The binder covers a largely helical surface of a HEAT repeat domain-containing protein from Bacteroidota, along with the loops that adjoin those helices. Charged side chains are plentiful here, interspersed with aliphatic and aromatic ones. The binder itself is an 80-residue miniprotein with three helices. All structures and binding effects are predictions, not measurements, and may be mistaken.

Target sequence: MPNTVKSKIQKKVQTIIELQSEIRKWKDKSEEGVSALIHRFEKTPRDEVSIYFIPYFTDDTFSKILIQIANTYKDNRKLQINVISALGNMISRYKLEETQEIYDYFKANMFKKGISAFVAIHLPYLKGFIAEEKPWDYFMSIHKMAPKKIAEEQFVAVIREHILEIPNDYRDDVISFLKQKKQAANNEGGKKYYQELIDKIEN

Starting binder: DEEDMEDFISEFAGKYFDRINKILEKNDPDSPKTKKEIEKIKKEAYFVFKFLFGDDSDDYDNLFMSNLYRRVKSRIEFLQ

Structure prediction before any mutation:
């Protein structure tokens, strides 16, 4: 009797294996070819989380190859975004070991134009960043990044997660930002969501 | 472009999935308390998705559902 869930997962596992094999041969391929392979690699697990992906998403040697490729093609914006997203998700969802090399790669790109918002999605949750002395200087920079929709929602997320830890110097700016988000919301549920955050800060 | 928008929506939905998955890692998925918390987060994600992406959100409903709701369902089924 066919198992539709198992068959879908097996196809994705085989796709992941094939993509990793081709990416390991990156030096034999064009920049555009490697970029497309990495995009497919990042995209493949977007609708599924499975224990059967763990051996492939916790491979430290493969993670180093991704960083080597990214460092070779530093001006390829989409390649950087896909490497950042792949590594960030492999750490958060599959517990890939966060090495100093991975952390340094994220740090080197945290303000790079065109990719900084995607770094901001993952950097606050890396163990290297959690030890940072002034995290709110970075958090306050997030809402100014592009793409605006992603950056602003990440800023809302860090506000919510750190709502009892907002420095006095930034408090009024955070409240002003949340008021702007509340005003822009087009339904009562959205307006209530932002008002609850404002209330927690003010009270 | 269109490919960038799909990537943005996937990252957005992925953040909410990650929040739900942390709950599932530490709590019984069959517990009524856990189920209630997960439903609250799914509702929050959908409301924010609809007004963050505005008029465009109707074009991406299926992508959002795949990246959040189906993934959450799939994860719960594996925990059983």
């Amino acid at each position: 009797m066919p198992n539709t869930v198992k068959s879908k997962i097996q196809k994705k596992v085989q796709t992941i294996i094939e993509l990793q094999s081709e990416i390991r041969k990156w030096k034999d391929k064009s920049e555009e070819g490697v970029s497309a392979l990495i995009h497919r690699f990042e995209k493949t697990p977007r609708d599924e989380v499975s224990i059967y992906f763990i051996p492939y998403f916790t491979d430290d040697t493969f993670s180093k190859i991704l960083i080597q490729i990214a460092n070779t093609y530093k001006d390829n914006r989409k390649l950087q975004i896909n490497v950042i997203s792949a590594l960030g998700n492999m750490i958060s969802r599959y517990k890939l070991e966060e090495t100093q090399e991975i952390y340094d790669y994220f740090k080197a790109n945290m303000f790079k134009k065109g990719i900084s918002a995607f770094v901001a999605i993952h950097l606050p949750y890396l163990k290297g960043f959690i030890a940072e002395e002034k995290p709110w200087d970075y958090f306050m920079s997030i809402h100014k990044m592009a793409p605006k929709k992603i950056a602003e929602e990440q800023f809302v997320a860090v506000i919510r997660e750190h709502i009892l830890e907002i420095p006095n110097d930034y408090r009024d700016d955070v409240i002003s930002f949340l008021k702007q988000k509340k005003q822009a919301a087009n339904n009562e549920g959205g307006k209530k969501y932002y008002q609850e955050l404002i209330d927690k800060i003010e009270n | 472009d269109e490919e960038d928008m799909e990537d943005f929506i996937s990252e957005f939905a992925g953040k909410y999935f990650d929040r739900i998955n942390k709950i599932l890692e530490k709590n019984d998925p069959d517990s009524p308390k856990t189920k209630k918390e997960i439903e609250k987060i799914k509702k929050e994600a959908y409301f924010v998705f609809k007004f963050l992406f505005g008029d465009d959100s109707d074009d991406y409903d299926n992508l959002f559902m795949s990246n959040l709701y189906r993934r959450v369902k799939s994860r719960i089924e594996f925990l059983q």

Every substitution is in the binder. Each mutant is made from, and compared with, the parent sequence, meaning the best design up to that point.

## Mutant 1: Glu6Lys + Asp56His

Were the binder to take on Glu6Lys + Asp56His, the predicted result would be weaker binding. Glu6 in helix 1 grazes target Lys43 and Arg46, and the loop residue Asp56 grazes target Lys149. The mutant cannot be placed reliably on the target. Both substitutions remove negative charge near basic residues, so even these marginal acids may contribute attraction.

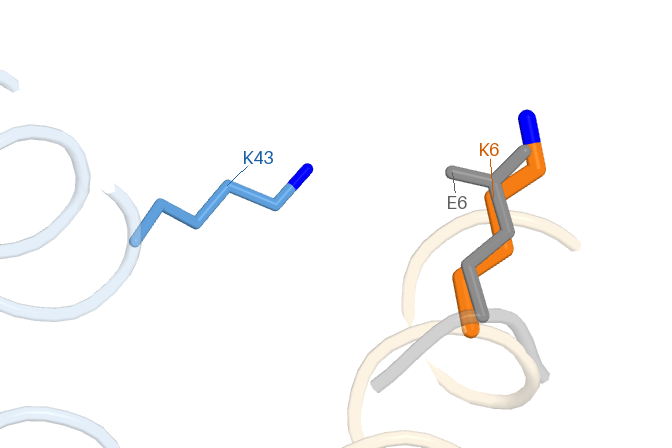
Glu6Lys beside target Lys43, with the old side chain in gray, the new one in orange and the target in blue. Here and below, any dashes link polar atoms that lie close in one sampled model; the text goes by what most predictions agree on, which may be fewer bonds.

## Mutant 2: Lys15Asn

Against the target, the Lys15Asn mutant is predicted to perform worse than the parent sequence. Lys15 in helix 1 hydrogen-bonds to target Gln154, and with asparagine the binder's position becomes uncertain. The lysine's reach or its positive charge may be what suits this site.

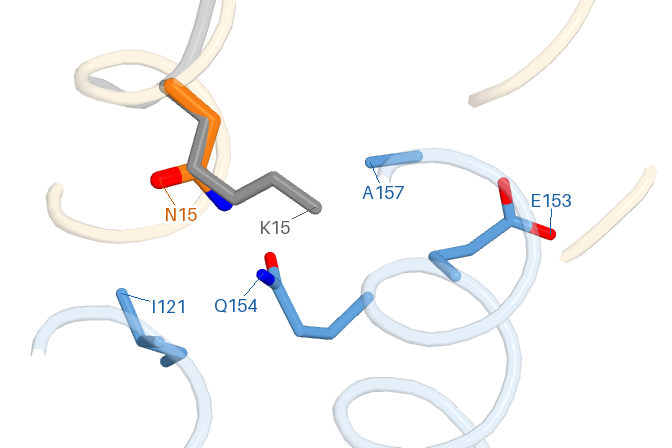
Lys15Asn laid onto the parent's pose, with target Ile121, Glu153, Gln154 and Ala157.

## Mutant 3: Asp4Arg + Glu6Gly

With Asp4Arg + Glu6Gly, the binder likely ranks below the parent sequence. Asp4, near the start of helix 1, forms salt bridges with target Arg77 and Lys78, and no dependable complex emerges for the mutant. Arginine could repel those basic partners, while glycine removes another acid and may loosen the helix.

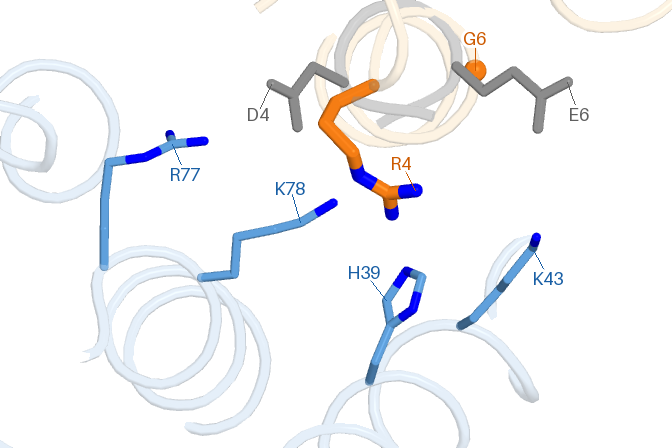
Asp4Arg + Glu6Gly laid onto the parent's pose, with target His39, Lys43, Arg77 and Lys78.

## Mutant 4: Gly14Asp

For the Gly14Asp mutant, the computed result is a loss of binding relative to the parent sequence. Gly14 in helix 1 only brushes target Arg93, and the mutant's docking is unresolved. An acid might seem well matched to arginine, so the contacts do not explain the loss; there may be too little room for the side chain.

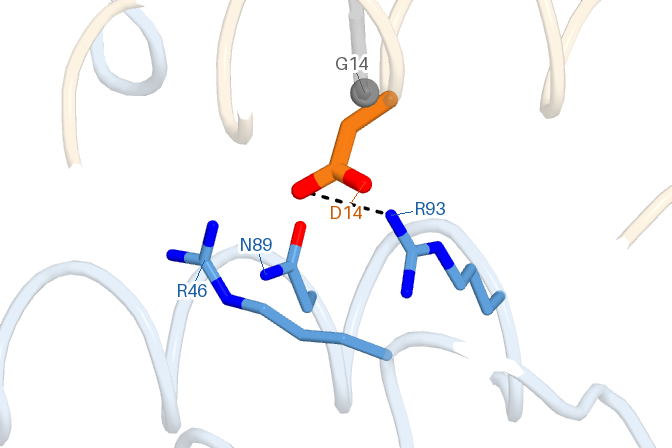
Gly14Asp with target Arg46, Asn89 and Arg93.

## Mutant 5: Asp7Gly + Phe8Gln

Introducing Asp7Gly + Phe8Gln is expected to weaken binding. In helix 1 of the parent, Asp7 forms a salt bridge with target Arg46 and Phe8 rests against target Ile150. The mutant has no trustworthy binding geometry. It gives up a charge pair and a hydrophobic contact together, and either could be responsible.

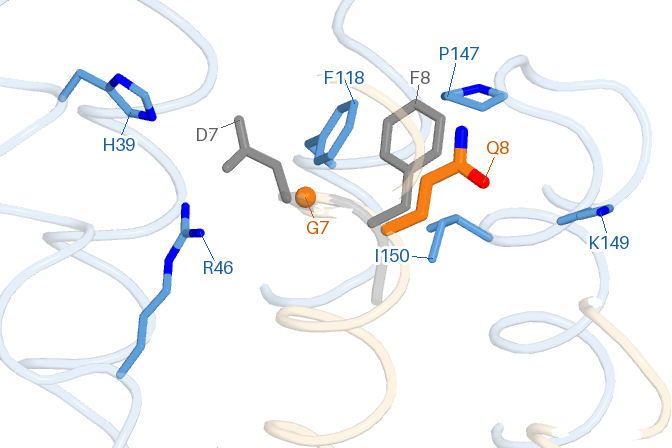
Asp7Gly + Phe8Gln laid onto the parent's pose, with target His39, Arg46, Phe118, Pro147, Lys149 and Ile150.

## Mutant 6: Ser10Gly + Asp18Thr

The Ser10Gly + Asp18Thr mutant performs worse than the parent sequence in the prediction. Along helix 1, Ser10 lies against target Arg46 and Asp18 pairs with target Arg93. The mutant's placement is again uncertain. Threonine cannot form the salt bridge, and glycine favors helices less than serine does, but these effects cannot be separated.

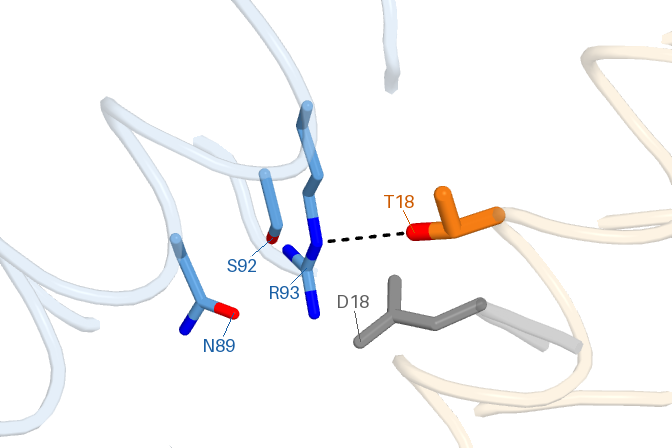
Asp18Thr with target Asn89, Ser92 and Arg93.

## Mutant 7: Glu11Tyr + Phe51Ser

With Glu11Tyr + Phe51Ser, the binder is predicted to rank far above the parent sequence. Glu11 in helix 1 hydrogen-bonds to target Ser85 and touches Ile121, but sits close to the like-charged Glu42. Tyr11 instead lies against target Arg46, Phe118 and Ile150, plausibly replacing repulsion with aromatic packing. In helix 2, Phe51 meets target Gly190, whereas the smaller Ser51 meets Ala185.

Elsewhere, binder Glu3 gains a salt bridge to target Lys43, and binder Asp7 a hydrogen bond to target His39. Neither substitution is tested alone, so the gain belongs to the pair. This mutant becomes the parent sequence.

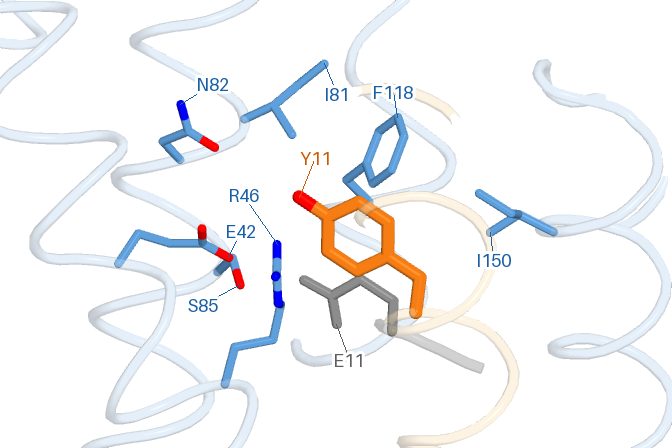
Glu11Tyr with target Glu42, Arg46, Ser85, Phe118 and Ile150.

## Mutant 8: Arg71Leu

For the Arg71Leu mutant, the computed result is a large gain in binding over the parent sequence. Arg71 in helix 3 hydrogen-bonds to the backbone of target Arg46 and touches Asp47, but carries its charge close to target Arg93. Leucine forgoes the hydrogen bond and fits against target Asp47 and Glu48, so relief of repulsion with retained packing is a likely explanation.

Binder Ser74 and Phe78 also gain contacts with target Val49, and binder Glu25 forms a salt bridge with target Lys95. Arg71Leu is carried forward into the parent sequence.

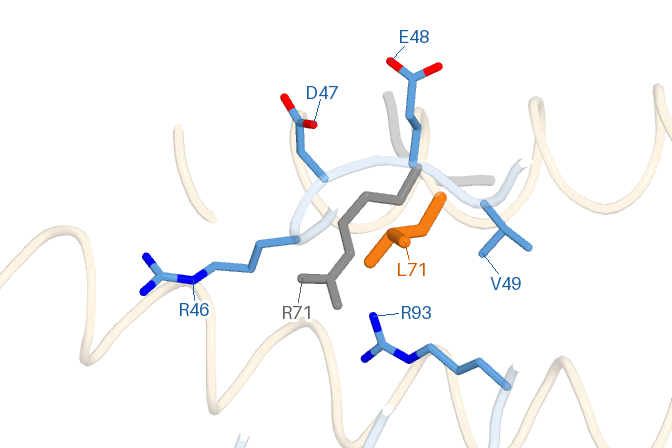
Arg71Leu with target Arg46, Asp47, Glu48, Val49 and Arg93.

## Mutant 9: Phe8Leu + Ser51Asn

Were the binder to adopt Phe8Leu + Ser51Asn, predicted binding would be essentially unchanged. Phe8 spans target Pro147, Lys149 and Ile150, while leucine reaches only Ile150. Asn51 keeps the contact with target Ala185 and adds a hydrogen bond to the Asn186 backbone, so the changes may offset each other. Binder Lys15 loses its bond to target Gln154, which suggests that this bond alone does not explain the Lys15Asn result. The parent sequence is retained.

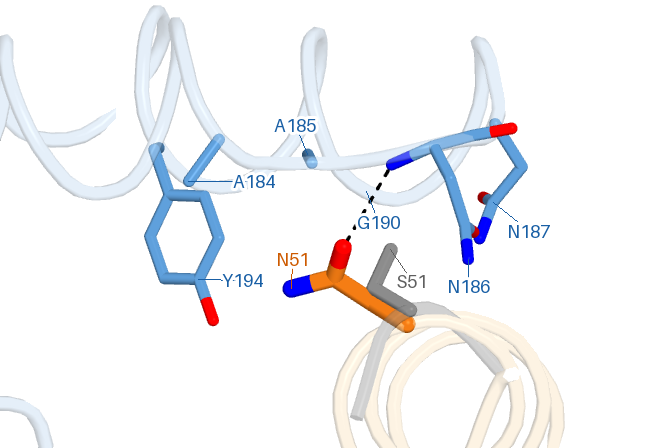
Ser51Asn with target Ala185, Asn186, Asn187 and Gly190.

## Mutant 10: Ser51Asn + Phe78Asp

Against the target, the Ser51Asn + Phe78Asp mutant is expected to perform on par with the parent sequence. Asn51 adds hydrogen bonds to target Asn186 and Asn187. Near the end of helix 3, Phe78 covers target Val49, Ser50 and Ile51; aspartate loses Val49 but bonds to the Ile51 backbone. Polar contacts may compensate for the missing ring, yet without a net gain the pair is not kept.

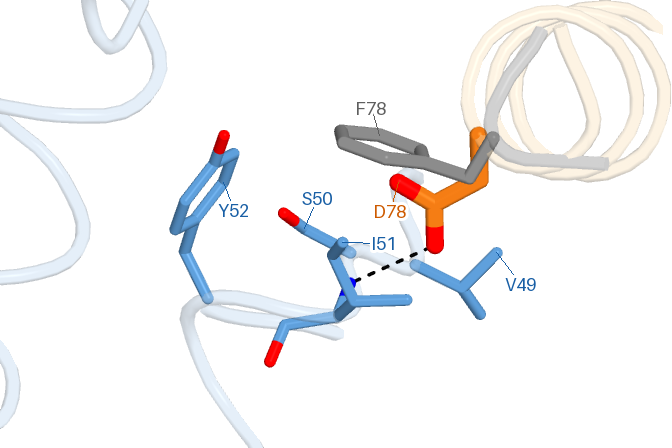
Phe78Asp with target Val49, Ser50, Ile51 and Tyr52.

## Mutant 11: Leu52His + Phe53Trp

With Leu52His + Phe53Trp, the binder likely ranks alongside the parent sequence. At the end of helix 2, His52 preserves Leu52's backbone hydrogen bond to target Lys149 and trades packing against target Glu153 for hydrogen bonds to Lys181 and Tyr194. In the following loop, Trp53 leans on target Lys149 as phenylalanine does. The exchange appears even, and the parent sequence stands.

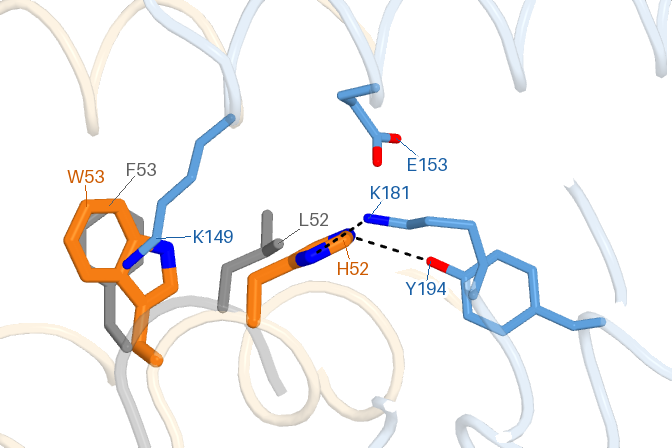
Leu52His + Phe53Trp with target Lys149, Glu153, Lys181 and Tyr194.

## Mutant 12: Phe17Met + Phe53Leu

For the Phe17Met + Phe53Leu mutant, the modelled result is a loss of binding relative to the parent sequence. Phe17 in helix 1 contacts target Val49 and Arg93, but methionine retains only Arg93. Leu53 hardly reaches target Lys149. Flat rings may cover these long basic side chains better, although either substitution could account for the loss. New salt bridges to target Lys43 and Glu161 do not make up for it.

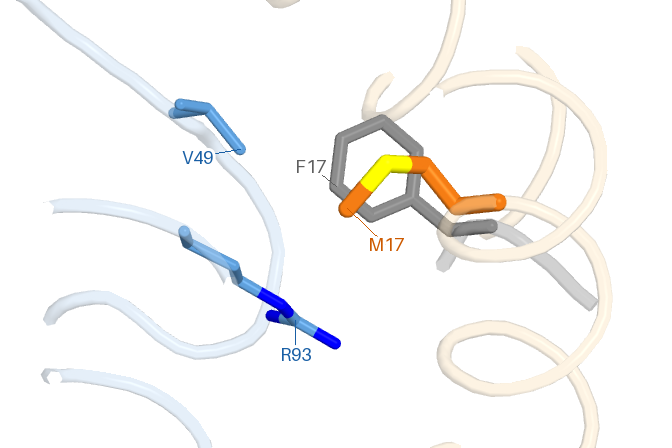
Phe17Met with target Val49 and Arg93.

## Mutant 13: Ser10Asp + Phe78Tyr

Introducing Ser10Asp + Phe78Tyr is predicted to leave binding about the same. Asp10 keeps the serine's contact with target Arg46 and adds a salt bridge to it. Tyr78 touches only target Ser50, giving up Val49 and Ile51, and binder Asp7 loses its hydrogen bond to target His39. The added charge pair may simply balance these losses, and neither substitution is kept.

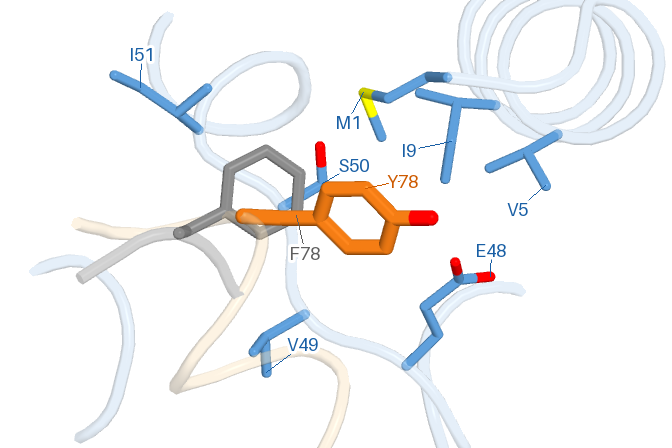
Phe78Tyr with target Glu48, Val49, Ser50 and Ile51.

## Mutant 14: Asp7Met

The Asp7Met mutant is computed to perform far worse than the parent sequence. Asp7 forms a salt bridge with target Arg46 and a hydrogen bond with His39. Methionine makes neither, although it touches target Arg46, Ile81 and Phe118. Binder Phe8 and Tyr11 also lose their respective contacts with target Pro147 and Phe118, suggesting that helix 1 is disturbed. Because mutant 13 tolerates losing the His39 bond, the missing charge or the added bulk is the more probable cause.

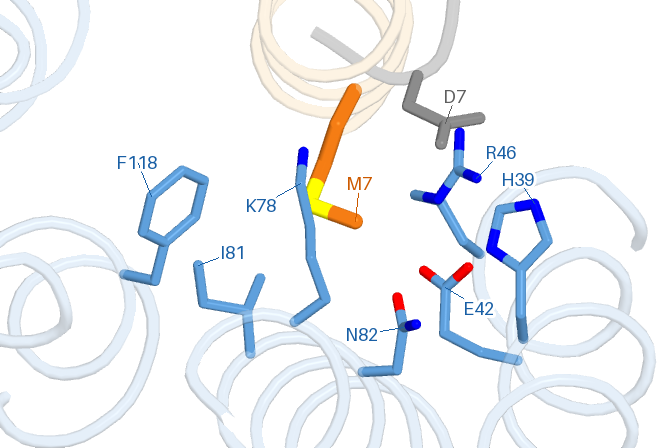
Asp7Met with target His39, Arg46, Ile81 and Phe118.

## Mutant 15: Phe8Gln + Leu71Gly

With Phe8Gln + Leu71Gly, the binder likely ranks below the parent sequence. Gln8 still touches target Pro147 and Ile150 but loses Lys149, and places a polar amide on a nonpolar patch. Gly71 makes a backbone hydrogen bond to target Asp47 but lacks leucine's packing against Asp47 and Glu48. Binder Phe78 also loses contact with target Val49. Reduced hydrophobic contact at either substituted site could explain the decline.

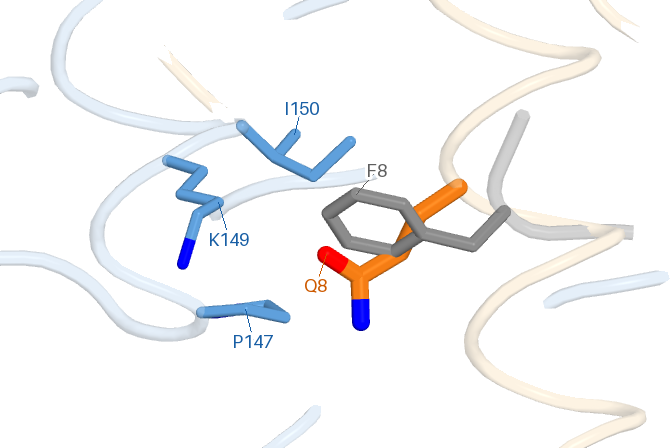
Phe8Gln with target Pro147, Lys149 and Ile150.

## The final design and what the target favors

The best design is mutant 8, which carries Glu11Tyr + Phe51Ser + Arg71Leu. It is predicted to bind far better than the starting binder, with a confidently modelled interface.

Final binder: DEEDMEDFISYFAGKYFDRINKILEKNDPDSPKTKKEIEKIKKEAYFVFKSLFGDDSDDYDNLFMSNLYRLVKSRIEFLQ

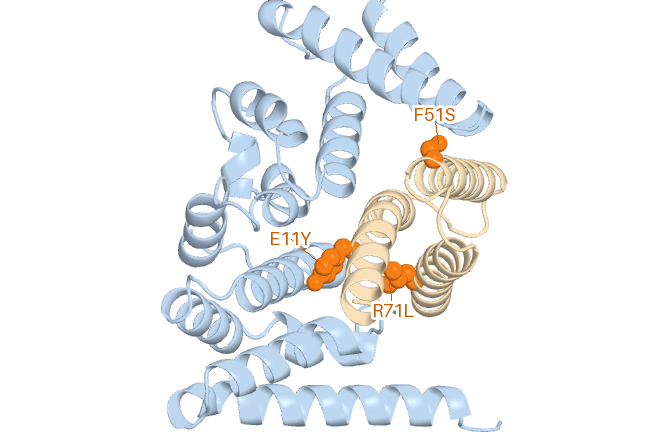
The whole final complex, with the target in pale blue, the binder in pale orange and the side chains that differ from the start as orange spheres.

The predictions favor a helix 1 that presents acids to the target's basic residues, most clearly Asp7 to Arg46. Asp4 facing target Lys78 and Asp18 facing target Arg93 fit this pattern, though they are changed only in pairs. Between these acids, the favored design places a hydrophobic residue at position 8 against target Ile150, tyrosine at 11 against target Arg46 and Phe118, and phenylalanine at 17 against target Val49 and Arg93. Glycine is preferred to aspartate at 14, and lysine to asparagine at 15.

Beyond helix 1, the predictions favor leucine at binder position 71, against target Asp47 and Glu48. They are also consistent with a small polar residue at 51 and an aromatic one at 53. Positions 52 and 78 appear more permissive, and extra hydrogen bonds there bring no net predicted gain in the combinations tested.

The main things to avoid are replacing Asp7 with an uncharged residue and setting like charges together, such as arginine at 71 near target Arg93 or, less certainly, glutamate at 11 near target Glu42. Every mutant that introduces glycine into a helix is also predicted to bind worse, although each carries another substitution.